# Antibody side-chain swaps against a Siphonobacter DUF4907 protein

The surface covered by this antibody Fv was a largely hydrophobic patchwork of strands, helices and proline-containing loops. It belonged to the target, a DUF4907 domain-containing protein from Siphonobacter.

Target sequence: MFRKRWVWFLFIIGLVAVSFYFWKSRSSSYEVSVFKTDIGWGYQISNQGKPYIRQPMIPGIDGEKGFKDAEQAEAAGKLVLHKIENQEFPPSLTVEELKELGVEIP

Starting design: VH: QVQLVQSGAEVKKPGSSVKVSCKASGYTFLTYYIHWVRQAPGQGLEWMGIISPGIGKTYYNQRFKGRVTITADESTSTAYMELSSLRSEDTAVYYCARSGFFEYYFDYWGQGTLVTVSS VL: DIVMTQTPLSLSVTPGQPASISCRSSQSLVDDFGNNNLHWYLQKPGQSPQLLIYKVSKRASGVPDRFSGSGSGTDFTLKISRVEAEDVGVYYCMQFFGSLFTFGQGTKLEIK

Backbone model:
Amino acid sequence: MFRKRWVWFLFIIGLVAVSFYFWKSRSSSYEVSVFKTDIGWGYQISNQGKPYIRQPMIPGIDGEKGFKDAEQAEAAGKLVLHKIENQEFPPSLTVEELKELGVEIP
Amino acid sequence: QVQLVQSGAEVKKPGSSVKVSCKASGYTFLTYYIHWVRQAPGQGLEWMGIISPGIGKTYYNQRFKGRVTITADESTSTAYMELSSLRSEDTAVYYCARSGFFEYYFDYWGQGTLVTVSS
Amino acid sequence: DIVMTQTPLSLSVTPGQPASISCRSSQSLVDDFGNNNLHWYLQKPGQSPQLLIYKVSKRASGVPDRFSGSGSGTDFTLKISRVEAEDVGVYYCMQFFGSLFTFGQGTKLEIK
Repeated sequence: MFRKRWVWFLFIIGLVAVSFYFWKSRSSSYEVSVFKTDIGWGYQISNQGKPYIRQPMIPGIDGEKGFKDAEQAEAAGKLVLHKIENQEFPPSLTVEELKELGVEIP
Repeated sequence: QVQLVQSGAEVKKPGSSVKVSCKASGYTFLTYYIHWVRQAPGQGLEWMGIISPGIGKTYYNQRFKGRVTITADESTSTAYMELSSLRSEDTAVYYCARSGFFEYYFDYWGQGTLVTVSS
Repeated sequence: DIVMTQTPLSLSVTPGQPASISCRSSQSLVDDFGNNNLHWYLQKPGQSPQLLIYKVSKRASGVPDRFSGSGSGTDFTLKISRVEAEDVGVYYCMQFFGSLFTFGQGTKLEIK
């Protein structure tokens, strides 16, 4: 009676652990990294080491200008990833979103 | 040197399917969009859909929704377009074309694949 | 749906003379940044389309400076300052707005 409940507890704990592992693996499969260029900072979105998006510059503004620092580039990349995960197409950042990240819009 | 090389011409009967391939080389396949565009004889260009091979997302022109399926194989750097329930009106040259992320213009095009649908 | 209307549909030009092609959209193509997502392609006889002008006025790599683009909002123009024999073909404008790509019906350029 108590041994049957203990066996079921272990089985349920195992199922929860496996489910959490797959959930975490799935939710962490995308990774945002940053890189420096001659024009500033860019971001890259990868899945298990495979590059999916490589953005060396701030899209939408005139001229070829990167993000001012690694923190700004990373924040931009994470917001794009959020839009991708929410099924947005195109996953482009708006003027207001860029301003909230500290990007100067002429 | 960026190249998009498509599979050869096909002759199909109405009601069948066709699958056209587009092999990419000279760039990082996973970080660019692939589009499919068709051109009926003597007609203009019609956009069919897009795949993000690196993101794994597709978006289709609703005029083709339910008949077109776009896929990609990262191991061979090849995109595919499958058009089902073929009609004579689907006789066209089918092009693949590349665009960058957030740069939505087609900088490189495949050579085209003629698909002829006839009874 | 956005409709792209090109005029003229056919154009016959004496070599060395200018040419002008108009593309009109049924609604403004201006995005949040004030950019217009309007592009031009040239399809030479027997060839695939090739990018000519992107973002209204920017020439693609290898495109001669006799090609220029202008316009904003709903009205766009492609100009060739001096037409050469190699310029024959069909010119298409294309827009991207929202999530849809739409081509104009094309303008066939011929040499007189």

All structures and outcomes here were computed, so they are plausible predictions that no measurement has checked. Numbering is sequential along each chain, and antibody residues are marked VH or VL. Each design was built from, and compared with, the best so far, called the incumbent.

## Design 1: Y to K at VH position 59

VH Y59 lay against target F89. Swapping it for lysine left the prediction about level, and tyrosine stayed. Lysine still reached target F89, which gained some neighbours and lost others, perhaps an even trade.

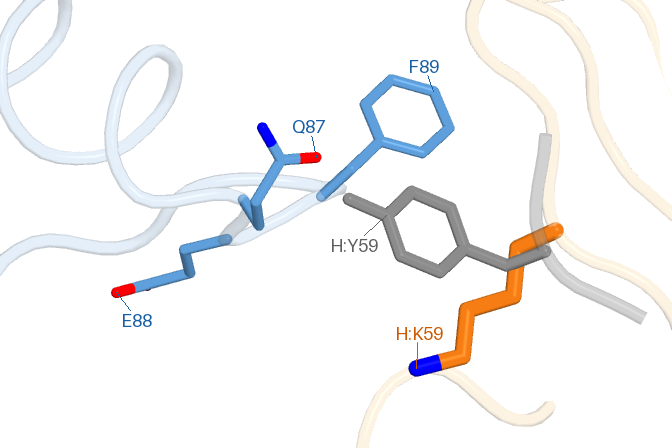
Y to K at VH position 59 beside target Q87, E88 and F89, with the old side chain gray, the new one orange and target residues blue. Throughout, dashed lines are the polar contacts of just the one model drawn; the discussion ignores those that don't recur across predictions.

## Design 2: Y to R at VH position 33, K to L at VH position 57, D to E at VL position 32

VH Y33 touched target F89, VH K57 hydrogen-bonded to target Q87, and VL D32 met target V95, bonding to its backbone. The combination roughly tied by the score and was dropped. VH R33 grazed the target, VH L57 rested on target Q87, and VL E32 kept the backbone bond while adding target T94. Their individual effects could not be separated.

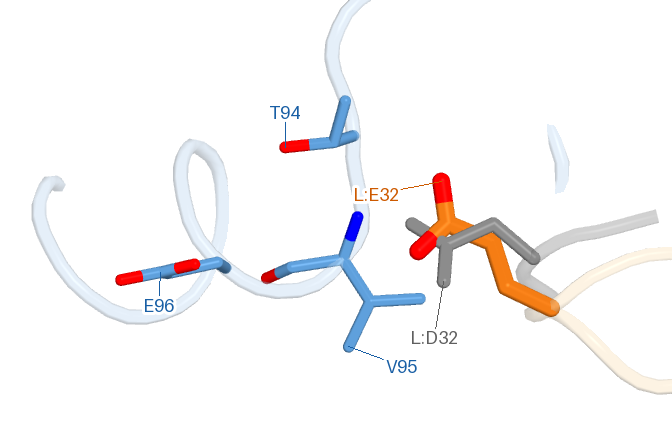
D to E at VL position 32, near target T94, V95 and E96.

## Design 3: G to L at VH position 54

VH G54 made a backbone hydrogen bond with target Y52. With leucine, predicted binding was far weaker. The new side chain reached target Y30 and I84, but the bond disappeared, as did packing against target K50 and P51. Its bulk probably displaced the loop.

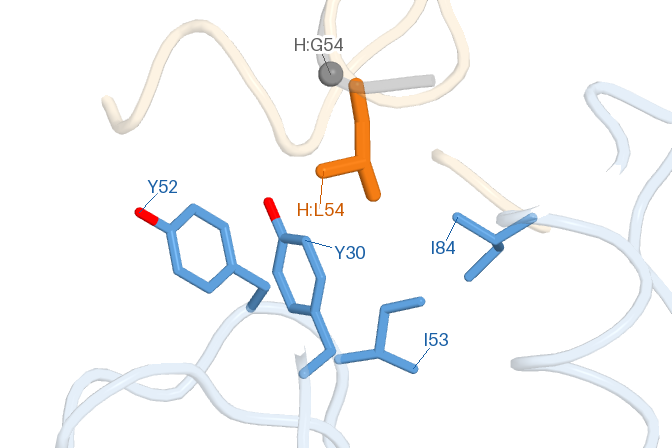
G to L at VH position 54, near target Y30, Y52, I53 and I84, with the old binder overlaid on the new pose.

## Design 4: G to M at VH position 54

Methionine replaced the same glycine beside target Y52. This design came out far behind in the prediction and could not be placed reliably on the target. Even a flexible side chain was apparently too large here.

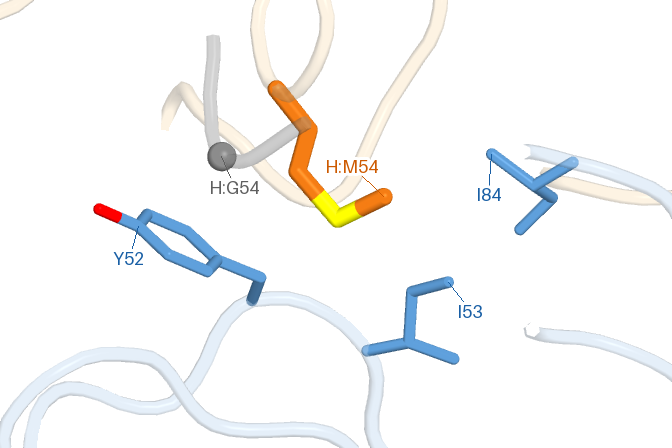
G to M at VH position 54, near target Y52, I53 and I84.

## Design 5: F to H at VL position 33

VL F33, in CDR-L1, nestled among target G60, I61, V95 and L98. Histidine was greatly inferior by the score, and its binding geometry was uncertain. A smaller, more polar ring likely suited this greasy patch poorly.

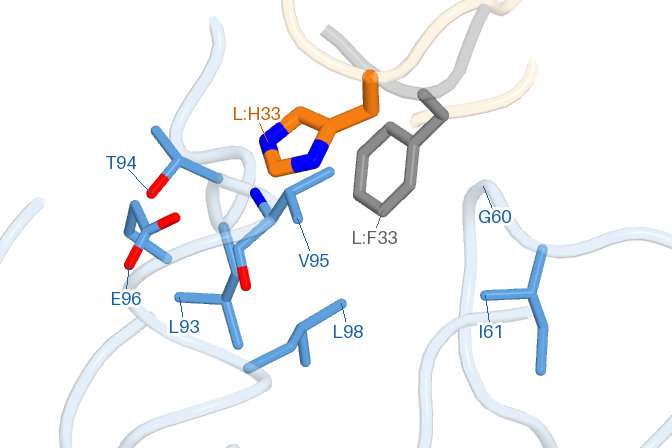
F to H at VL position 33, overlaid on the earlier pose, with target G60, I61, V95, L98 and their neighbours.

## Design 6: I to Y at VH position 50

VH I50 pressed against target F89. Tyrosine made predicted binding weaker. It kept that contact, but CDR-H3 lost packing against target P59, V80 and P90, suggesting that the larger ring disturbed the neighbouring loop.

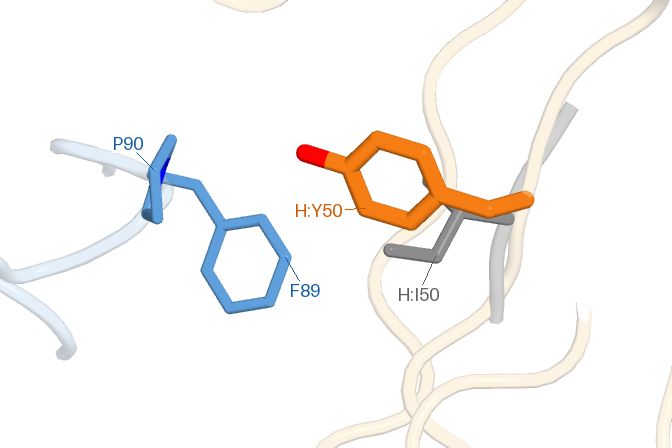
I to Y at VH position 50, beside target F89 and P90.

## Design 7: K to N at VH position 57

VH K57, in CDR-H2, hydrogen-bonded to target Q87. Asparagine came out ahead in the prediction, and this design became the incumbent. VH N57 bonded instead to the backbone of target I84. A short amide may have been less costly to hold in place than a flexible lysine.

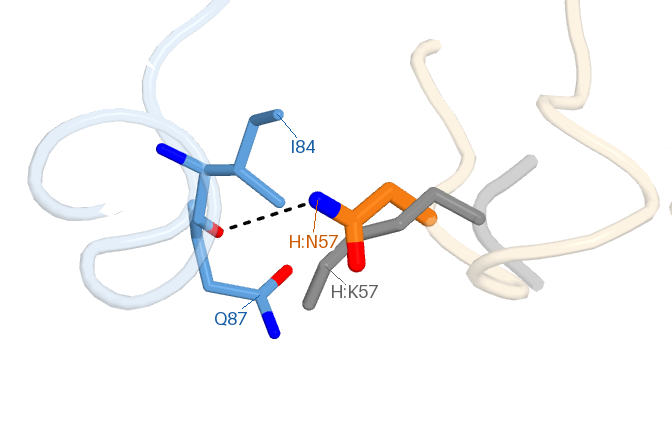
K to N at VH position 57, beside target I84 and Q87.

## Design 8: D to E at VL position 32

VL D32 touched target V95 and bonded to its backbone. Made alone, the swap left predicted binding much weaker. Glutamate found no lasting contact, and VL F33 lost target I61. The pose apparently shifted, although length alone could not explain this, since glutamate had fitted in design 2.

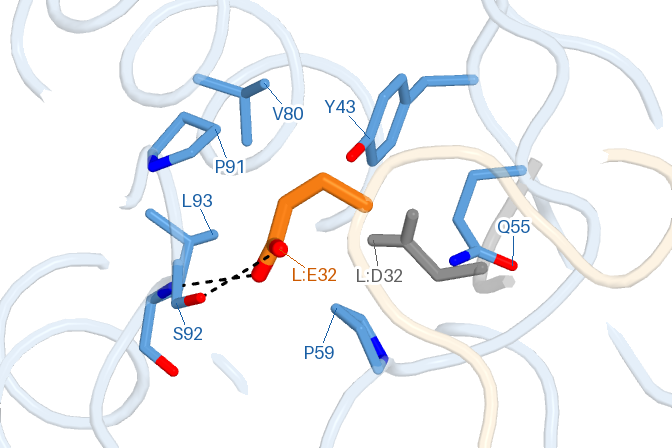
D to E at VL position 32, with the old binder overlaid on the new pose and target Y43, Q55, P59, V80 and P91 to L93 drawn.

## Design 9: T to I at VH position 31, N to R at VH position 57, F to L at VL position 97

VH T31 touched target P51 and Y52, VH N57 bonded to target I84, and VL F97 had no regular target partner. The trio was inferior by the score. VH I31 exchanged target Y52 for R54, VH R57 touched target I84 without the bond, and VL L97 remained unengaged. Losing that bond may have contributed, but no swap was isolated.

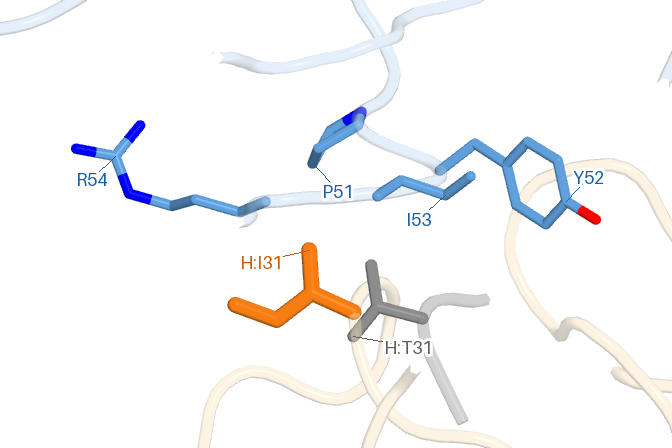
T to I at VH position 31, beside target P51, Y52, I53 and R54.

## Design 10: I to F at VH position 55, D to E at VL position 32, F to K at VL position 97

VH I55 sat against target Y52 and I84, VL D32 held target V95, and VL F97 lacked a consistent target contact. Predicted binding was stronger, and all three swaps were carried forward.

VH F55 kept the old contacts and extended to target Y30, I45 and I53. VL E32 retained the backbone bond and added target T94, while VL K97 stayed unengaged. Fuller hydrophobic packing by the ring was a plausible cause, though the credit belonged to the set.

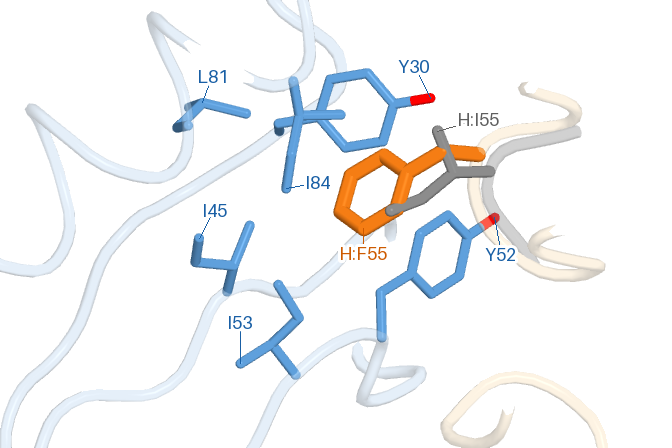
I to F at VH position 55, among target Y30, I45, Y52, I53, L81 and I84.

## Design 11: G to A at VH position 54

By now VH G54 only brushed target Y30 and Y52. Alanine made little difference by the score, so glycine remained. The methyl group settled against target Y52, suggesting room for a very small side chain, at least in this background.

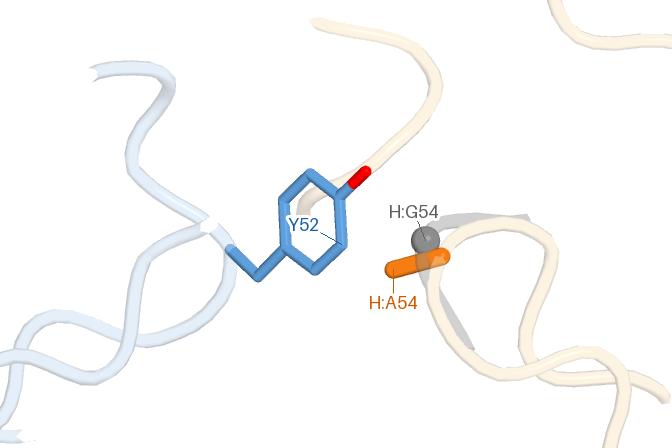
G to A at VH position 54, beside target Y52.

## Design 12: Y to R at VH position 33

VH Y33, in CDR-H1, leaned on target F89. Arginine proved superior by the score and joined the incumbent. It merely skimmed target F89 and P91, but target S92 gained packing from VH F102 and a hydrogen bond from VH Y104. The benefit may have come through CDR-H3 and depended on context, since design 2 had included this swap without a net gain.

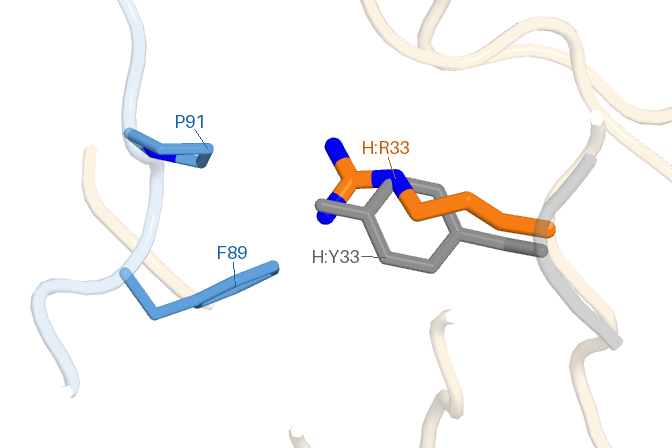
Y to R at VH position 33, near target F89 and P91.

## Design 13: F to V at VH position 55

VH F55 spanned target Y30, I45, Y52, I53 and I84. Valine fell far behind in the prediction. It no longer reached target I45 or I53, supporting the inference that this patch needed a large hydrophobic group.

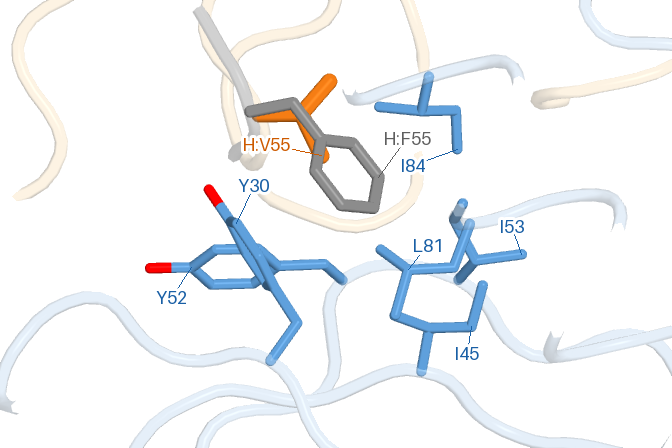
F to V at VH position 55, among target Y30, I45, Y52, I53, L81 and I84.

## Design 14: Y to F at VH position 59

VH Y59 still bordered target F89. Removing its hydroxyl left predicted binding essentially unchanged, and the incumbent stood. Phenylalanine made the same contact, as lysine had, so the position seemed tolerant.

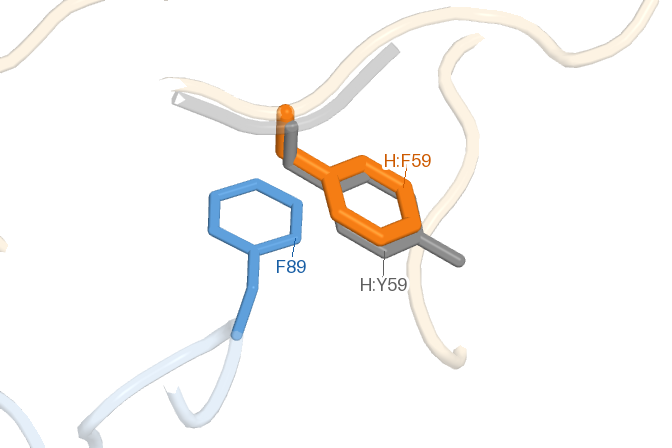
Y to F at VH position 59, beside target F89.

## Design 15: E to T at VL position 32

VL E32 lay along target T94 and V95, bonding to the latter's backbone. The threonine design came out behind in the prediction. It kept the bond and target T94 but lost packing against target V95, perhaps because its branched shape fitted less well.

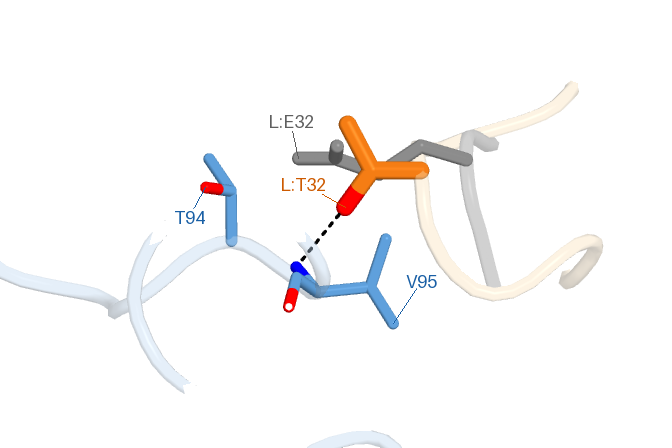
E to T at VL position 32, beside target T94 and V95.

## Design 16: E to R at VL position 32

Arginine replaced the same glutamate at target T94 and V95, reversing its charge. Predicted binding was far weaker. VL R32 touched only target T94 and lost the backbone bond, probably because arginine's side chain cannot serve as a hydrogen-bond acceptor.

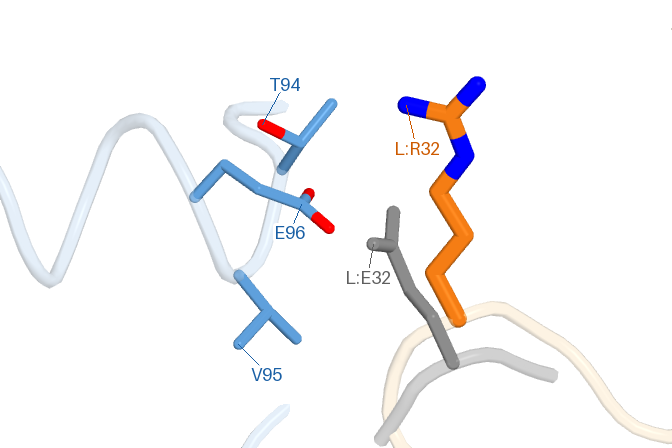
E to R at VL position 32, near target T94, V95 and E96.

## The accumulated swaps

Design 12 was the best overall, far superior to the start by the score. It carried VH R33, F55 and N57, with VL E32 and K97.

Final design: VH: QVQLVQSGAEVKKPGSSVKVSCKASGYTFLTYRIHWVRQAPGQGLEWMGIISPGFGNTYYNQRFKGRVTITADESTSTAYMELSSLRSEDTAVYYCARSGFFEYYFDYWGQGTLVTVSS VL: DIVMTQTPLSLSVTPGQPASISCRSSQSLVDEFGNNNLHWYLQKPGQSPQLLIYKVSKRASGVPDRFSGSGSGTDFTLKISRVEAEDVGVYYCMQFKGSLFTFGQGTKLEIK

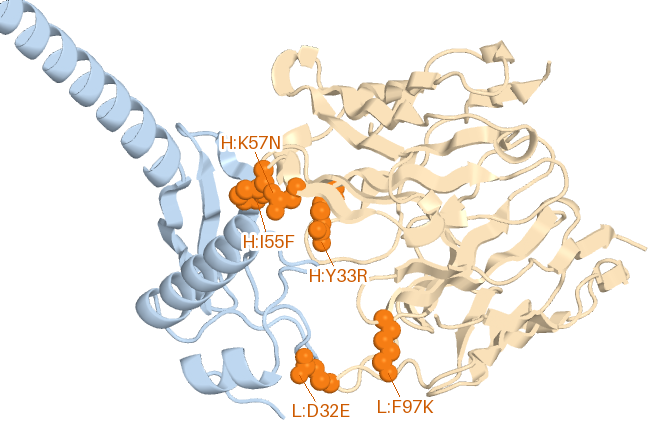
The final complex, with the target pale blue, the binder pale orange and side chains changed from the start as orange spheres.

## What this target wanted from a binder

The predictions favored large hydrophobic rings at two sites: VH F55 against the target patch around I45, I53 and I84, and VL F33 against target I61, V95 and L98. Aromatic residues of CDR-H3, never swapped, covered target V80 and the loop around P90 and P91.

Among polar residues, they favored VH N57 bonding to the target backbone, VH R33 in the later background, and an acidic acceptor at VL position 32, although glutamate there depended on accompanying swaps. VH position 59 was permissive. The changes to avoid, by these predictions, were long side chains at VH position 54, tyrosine at VH position 50, valine at VH position 55, histidine at VL position 33 and arginine at VL position 32.